Mutating an antibody Fv against a Patulibacter tautomerase-domain protein

The target was a 4-oxalocrotonate tautomerase domain-containing protein from Patulibacter. Its site centred on a loop near the N-terminus, the helix after it and a nearby strand.

Target sequence: MPILHVRALPTHDPTDVRSVVEGLCEDVAAATGIALAEISVTWTWLAAGHYATGGTAGAAQAEDEHPILVDVLVADRHPQERIERLLLAVADGLGRRTEVTRENVVVTAVPVRSGHVLGRGRIERW

Starting Fv: VH: EVKLEESGGGLVQPGGSMKLSCAASGFKFGETHMDWVRQSPEKGLEWVAEIQTKGLSYATNYAESVKGRFTISRDDSRSVVYLQMNNLKPEDTGIYYCTGKLLLYWGQGTTLTVSS VL: DIVLTQSPASLAVSLGQRATISCRASESLFYNNLEELNWFQQKAGQPPKFLIYAAEILVSGVPARFSGSGSGTDFSLIIHPVEEDDTAVYFCQQSYSDTWTFGGGTKLEIK

A model of the two together, with the target as the first chain:
Amino acid sequence: MPILHVRALPTHDPTDVRSVVEGLCEDVAAATGIALAEISVTWTWLAAGHYATGGTAGAAQAEDEHPILVDVLVADRHPQERIERLLLAVADGLGRRTEVTRENVVVTAVPVRSGHVLGRGRIERW
Amino acid sequence: EVKLEESGGGLVQPGGSMKLSCAASGFKFGETHMDWVRQSPEKGLEWVAEIQTKGLSYATNYAESVKGRFTISRDDSRSVVYLQMNNLKPEDTGIYYCTGKLLLYWGQGTTLTVSS
Amino acid sequence: DIVLTQSPASLAVSLGQRATISCRASESLFYNNLEELNWFQQKAGQPPKFLIYAAEILVSGVPARFSGSGSGTDFSLIIHPVEEDDTAVYFCQQSYSDTWTFGGGTKLEIK
């Protein structure tokens, strides 16, 4: 952990999802010092009309509407400043690798308590 | 403006070798996966090879028809991608295109003729 | 490898009329809520040009008279109204697998 879940409407030009998700892993590792092997990123395309903001459903990724949504599941042991660096690194990484700017990304930290993760067949504690 | 400019094509006998180069400009080359695609009358368009970015350890992938004979590489400081082609066969004859950003960017192509 | 079969091999269409080009895939191309099927245009002496990705999404700068549709294994490229500048060979391409493949092409001529 951390585990990043990215959700986006289709972009106007093709997005190299492999490059973006692998690059985000590197960006998070560099910004936080968390080992690369502990970082996971998933990417989900939202079908046209399946994402609304302010009561308006979007068909395609707009420049300043329907921000890319990222949920970050992260152990609750990290200091606040490290969490802030993580959130910023995700928004900046998406801004460099996609057609959206960092300002059109919403990143949410979801703290996970010790003992609430099963990984590699074990309950993880911290 | 995005530009991809291939060079190094020409006439080669079967069993020979050739190295293609592709000079890139107008985009963030170091953050872009690059591919080679070839075209011939007999086989049409064929994807040949890919090379990923430094952040992905320059990982490569090849079409089965060229695996073991072709090597893709890149030099990020010069914004160049290469294709080293060994043990060339007549069926490798065609126009070789340098491409980037999931086939959004294309060069004009360079012609390779492998003739016995 | 995924086989893409295009039809027809060639097509002659009068100015202002509709051209329809079909592409059939040997297996479903649906992945992550998108159809991994793309369309390219190649004019004589030029490299291919990207027209449509994900079956129906126009790449930036492509005229609205181009459209794409389809799902699973059956896809279509539609040009309406056809203009003289549309004389070209059109290719479908799949990005579903790690080994990308192209259709055999469809030559469009303007009468």

Numbering is sequential along each chain; binder residues carry VH or VL, and unprefixed residues are the target's. Every structure and binding outcome here was computed, not measured.

In the starting design, the first reference, VH CDR3 and the region around VL CDR2 held the Pro10 to Asp16 loop. VH CDR2 met the helix, and VL CDR1 lay against Trp43 and Trp45.

1. VH E50D/VL N32I shortened a glutamate that formed a salt bridge with Arg18 and replaced an asparagine that hydrogen-bonded to the Trp43 backbone and rested on Trp45. The predicted affinity trailed that of the reference by a wide margin. The Fv could not be placed reliably, so no new contacts could explain why.

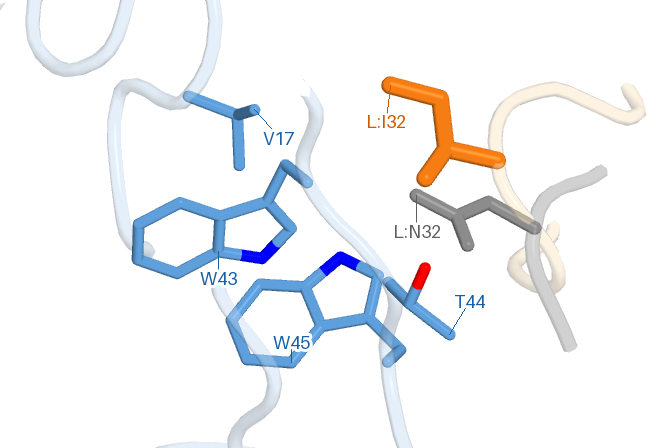
VL N32I near Trp43, Thr44 and Trp45, with the old side chain gray, the new one orange and target residues blue. Each close-up shows one of several predicted models, with close polar atoms joined by dashes; only those that persist from model to model count as bonds in the text.

2. VL N32S/D98T changed the same asparagine and removed another salt bridge partner of Arg18. The model suggested that the pair severely hindered recognition, and it gave no dependable binding geometry. Both variants so far had disturbed the strand contact and an Arg18 partner together, so those effects could not be separated.

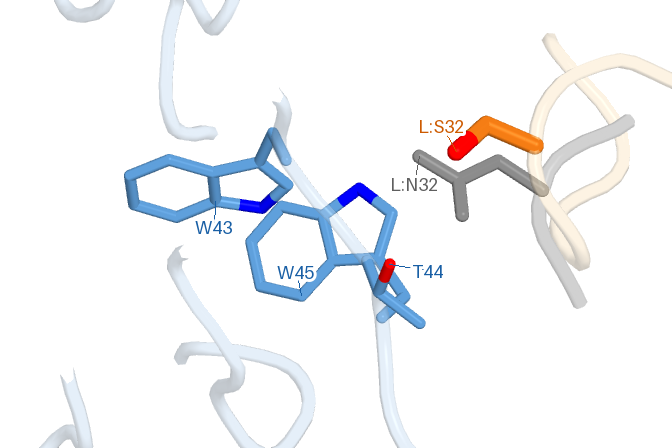
VL N32S beside Trp43, Thr44 and Trp45.

3. VH K28Q/VL Y53H replaced a lysine that grazed Arg96 and a tyrosine that hydrogen-bonded to Thr11 and lay against Thr11, Asp13 and Pro14. With these mutations, binding was likely to be better, and the variant became the reference. VL His53 bonded to the Thr11 and His12 backbone while still covering Asp13 and Pro14; VH Gln28 made no lasting contact. The smaller ring may have fitted the loop better, although other contacts also appeared, including a VH Glu31 salt bridge to Arg97.

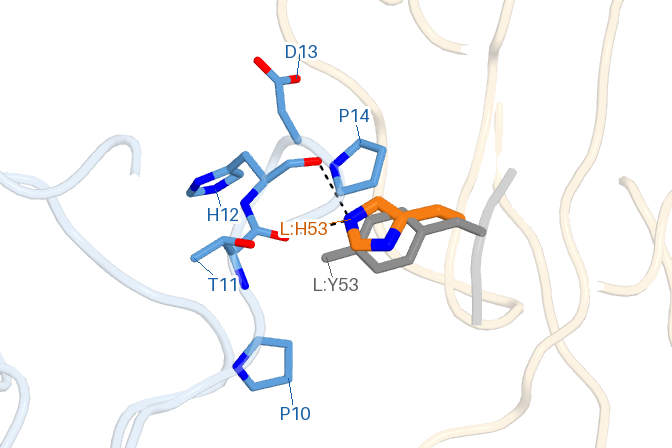
VL Y53H with the loop from Pro10 to Pro14.

4. VH L102F/VL L34V changed leucines that sat against Pro14 and Asp16, and against Pro10 and Trp45, respectively. The computed affinity fell far below the reference's. No trustworthy pose emerged, so crowding by the ring or a gap left by valine remained guesses.

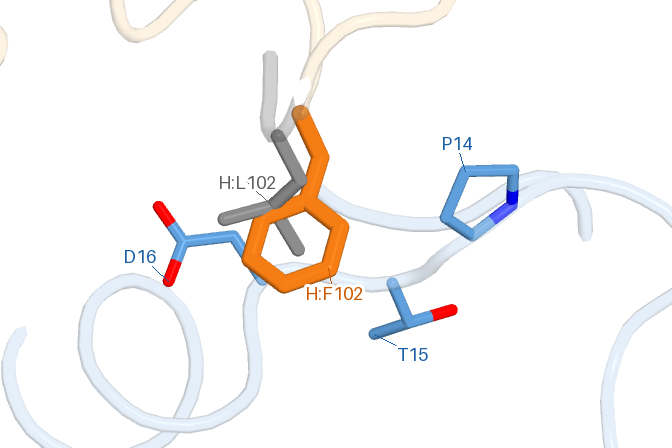
VH L102F beside Pro14, Thr15 and Asp16.

5. VH H33R replaced a histidine that hydrogen-bonded to Asp16. The model suggested that it enhanced recognition, and it was carried forward. The arginine only brushed Asp16, while VH Glu31 gained packing against Arg97 and VL His53 against His12. A positive charge near the acidic loop may have helped, but the arginine's direct contacts did not explain the gain.

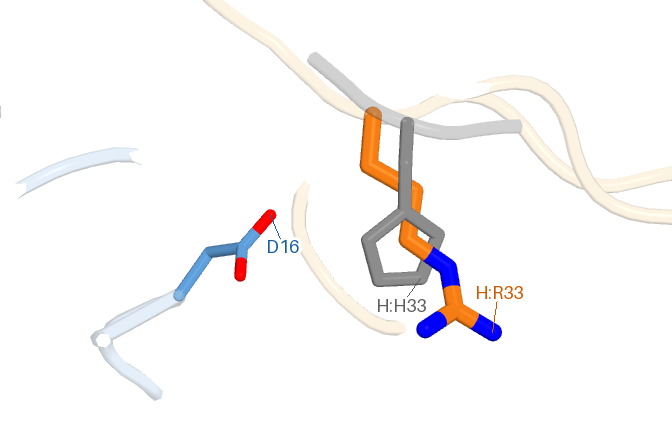
VH H33R next to Asp16.

6. VH E31Y/G55V removed the glutamate paired with Arg97 and added a side chain where glycine had scarcely reached Glu22 and Glu26. With both made, binding was expected to be better, and this became the reference. VH Val55 settled against Glu22, Gly23 and Glu26, whereas VH Tyr31 only skimmed Ser19, Arg96 and Arg97. Valine plausibly filled the space over Gly23, though neither mutation was tested alone.

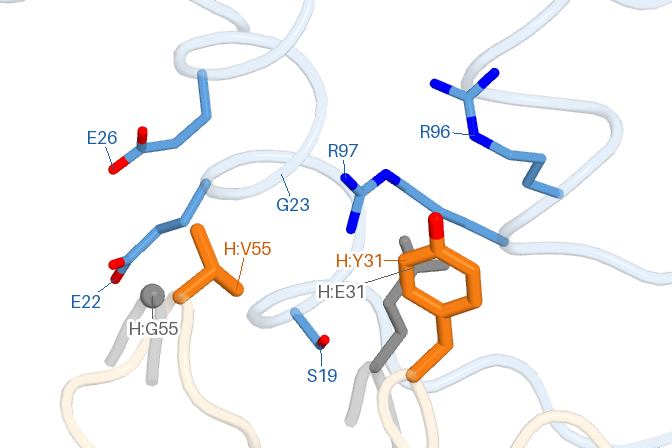
VH E31Y/G55V with Ser19, Glu22, Gly23, Glu26, Arg96 and Arg97.

7. VH Y31F/L56Y took the hydroxyl off that lightly engaged tyrosine and enlarged a leucine lying across Arg18, Ser19 and Glu22. The modelled affinity lagged far behind the reference's. VH Phe31 leaned on Arg96 and Arg97, and VH Tyr56 contacted Arg18 and Glu22 and bonded to the Arg18 backbone. However, the Ser19 packing and a VH Gln52 hydrogen bond to Asp16 disappeared, suggesting that the bulkier residue unsettled VH CDR2.

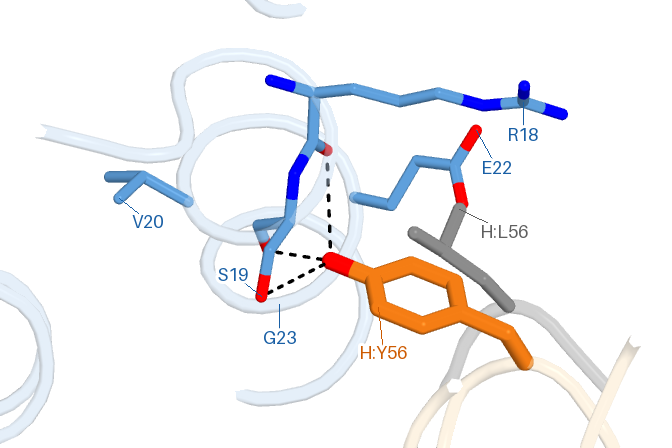
VH L56Y beside Arg18, Ser19 and Glu22.

8. VH Q52K/L56R put positive charges in place of the glutamine bonded to Asp16 and that same helix-facing leucine. The model suggested that this hindered recognition. VH Lys52 found no stable partner, and VH Arg56 formed a salt bridge with Glu22 but sat close to Arg18. Repulsion and the lost hydrogen bond may have outweighed the new pairing.

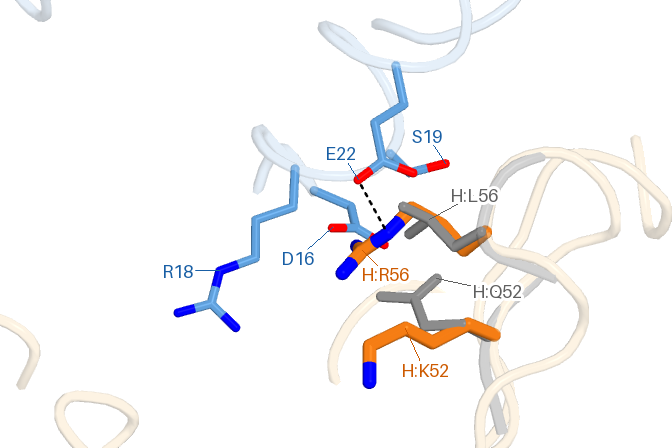
VH Q52K/L56R with Asp16, Arg18, Ser19 and Glu22.

9. VH Y31I exchanged the tyrosine skimming Ser19, Arg96 and Arg97 for a branched aliphatic residue. With this mutation, predicted binding was comparable, and the reference stayed. VH Ile31 rested on Arg97, and VH Gln28 gained a hydrogen bond to the Arg96 backbone. An aromatic ring was apparently dispensable here.

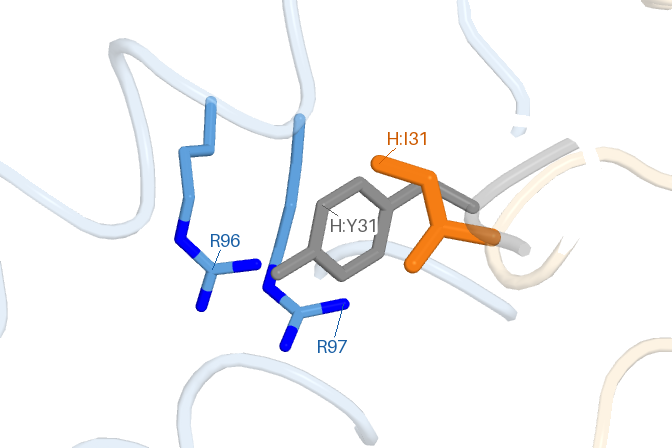
VH Y31I near Arg96 and Arg97.

10. VH Q28K/T53I restored lysine where glutamine had no steady partner and replaced a threonine hydrogen-bonded to Ser19. The predicted affinity exceeded that of the reference, and both mutations were kept. VH Lys28 bonded to the Arg96 backbone and VH Ile53 packed against Ser19. VL Asn32 also gained a bond to the Trp45 backbone, while VH Val55 lost its Glu22 contact. Either mutation could have been responsible.

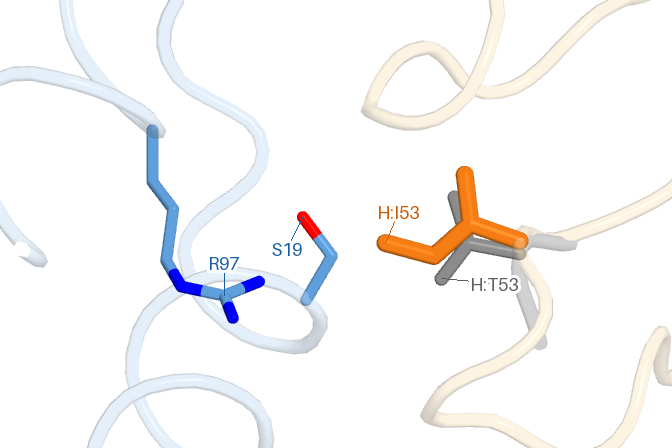
VH T53I with Ser19 and Arg97.

11. VL N33S/S60D altered an asparagine that lay on Trp45 and bonded to its backbone, and a serine that held Asp13 through both backbone and side chain. With these made, binding was expected to be poorer. VL Ser33 hardly reached Trp45, VL Asn32 lost its strand contacts, and VL Asp60 kept only the backbone bond. A loosened strand, an acid facing Asp13, or both probably accounted for it.

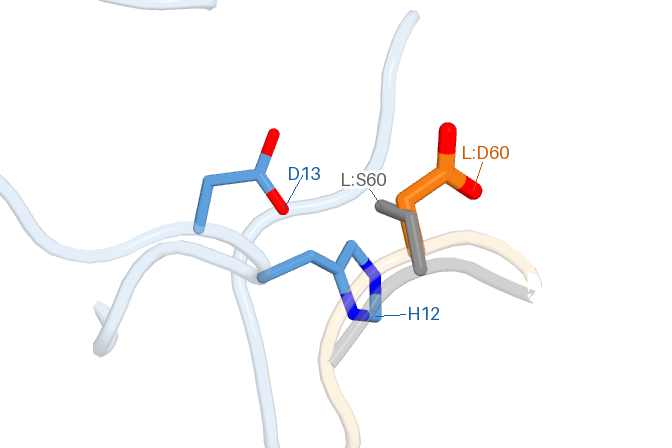
VL S60D beside His12 and Asp13.

12. VH L102K/VL N32F replaced the leucine covering Pro14, Thr15 and Asp16 and the asparagine bonded to the Trp43 and Trp45 backbone. The computed affinity trailed the reference's badly. VH Lys102 no longer packed against Thr15, and VL Phe32 merely grazed Trp45. A phenyl ring cannot reproduce an amide's hydrogen bonds, which likely contributed.

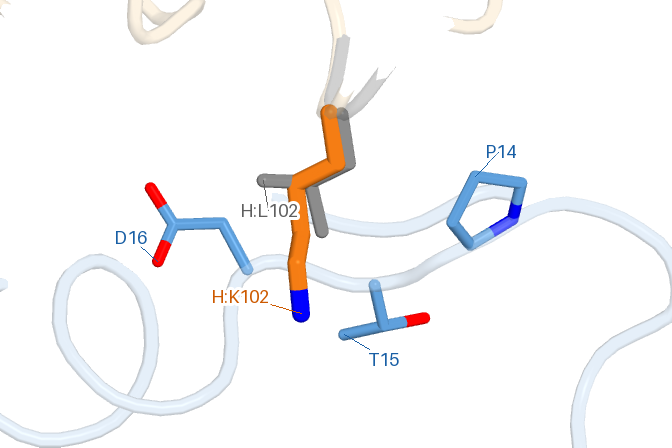
VH L102K with Pro14, Thr15 and Asp16.

13. VH L102Y/VL I57F put aromatics in place of that leucine and an isoleucine touching Pro10 and His12. The model suggested that recognition was hindered. VH Tyr102 hydrogen-bonded to Asp16 but lost Thr15, VL Phe57 traded His12 for Ala60, and VL Asn32 lost its Trp45 backbone bond. New His12 contacts from VL His53 and VL Leu58 apparently did not compensate.

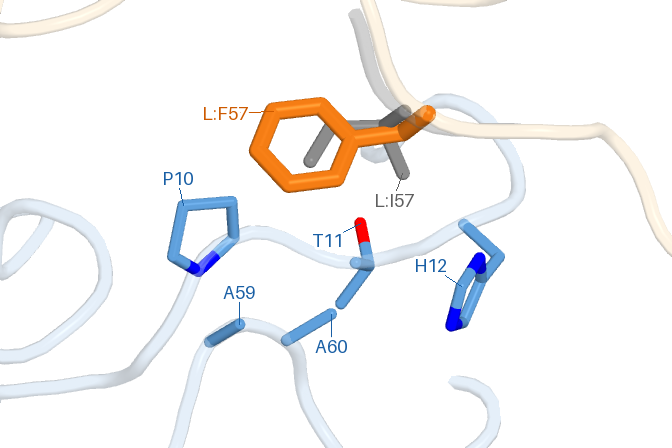
VL I57F among Pro10, His12, Ala59 and Ala60.

14. VH V55N/L102H introduced polar residues where valine met Gly23 and Glu26 and leucine covered Pro14 to Asp16. With this pair, binding was predicted to be much poorer. VH Asn55 hydrogen-bonded to Arg97 and the Ser19 backbone instead of packing on the helix, and VH His102 lost Thr15. The new bonds may not have repaid the cost of stripping water from polar groups.

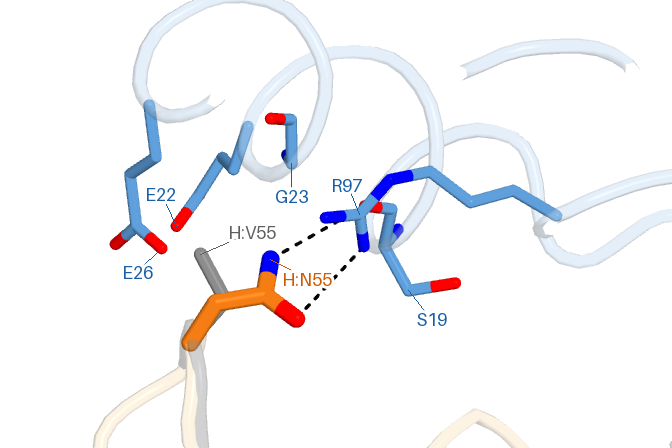
VH V55N with Ser19, Gly23, Glu26 and Arg97.

15. VH L56Y, now alone, replaced the leucine spanning Arg18, Ser19 and Glu22. Its predicted affinity fell far short of the reference's. The tyrosine packed only against Glu22, although VH Gln52 gained a bond to Ser19. The ring seemingly fitted this helix face poorly, which could also have been enough to explain variant 7.

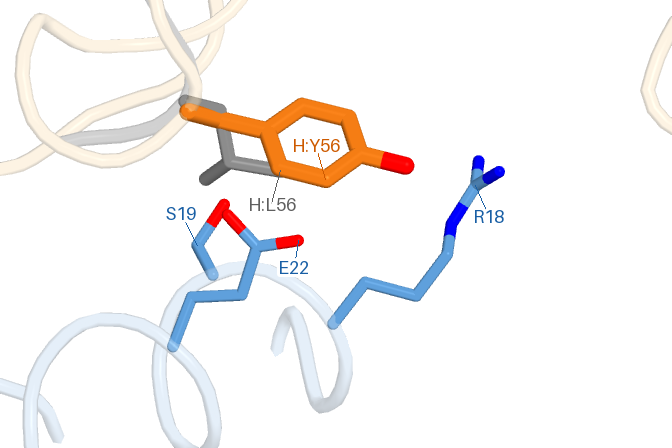
VH L56Y with Arg18, Ser19 and Glu22.

Variant 10 was the best overall, with a confidently modelled interface and far better predicted binding than the start. It carried VH E31Y/H33R/T53I/G55V and VL Y53H, with VH Lys28 restored. In its model, VH Tyr31 hydrogen-bonded to Arg96 and lay against Arg96 and Arg97.

Final Fv: VH: EVKLEESGGGLVQPGGSMKLSCAASGFKFGYTRMDWVRQSPEKGLEWVAEIQIKVLSYATNYAESVKGRFTISRDDSRSVVYLQMNNLKPEDTGIYYCTGKLLLYWGQGTTLTVSS VL: DIVLTQSPASLAVSLGQRATISCRASESLFYNNLEELNWFQQKAGQPPKFLIHAAEILVSGVPARFSGSGSGTDFSLIIHPVEEDDTAVYFCQQSYSDTWTFGGGTKLEIK

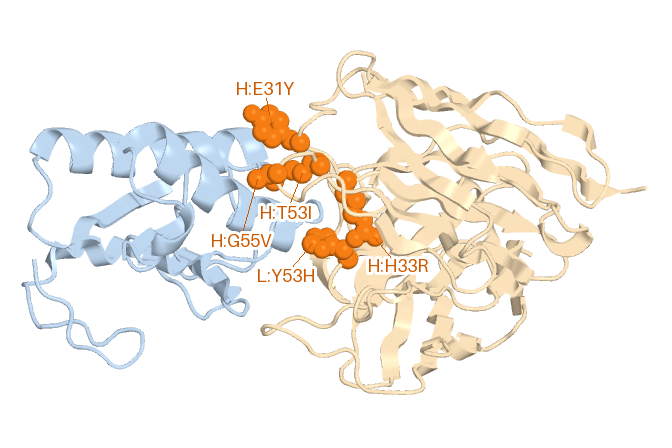
The final complex, with the target pale blue, the binder pale orange and side chains that differ from the start as orange spheres.

On the helix, the predictions favored branched aliphatic side chains: VH Ile53 on Ser19, VH Val55 over Gly23 and Glu26, and VH Leu56 across Arg18, Ser19 and Glu22. Around the loop, they favored VH Leu102 for packing, VL His53 for backbone hydrogen bonds, neutral donors at VL Ser60 and VH Gln52 for Asp13 and Asp16, and VH Arg33 nearby. Along the strand, they favored the amides of VL Asn32 and VL Asn33, while VH position 31 accepted tyrosine or isoleucine.

The clearest thing to avoid was tyrosine at VH position 56. Every variant that replaced VH Leu102 or VL Asn32, altered the acidic partners of Arg18, or put a like charge beside Arg18 or Asp13 was also predicted to bind worse, though each of those changes came with a second mutation.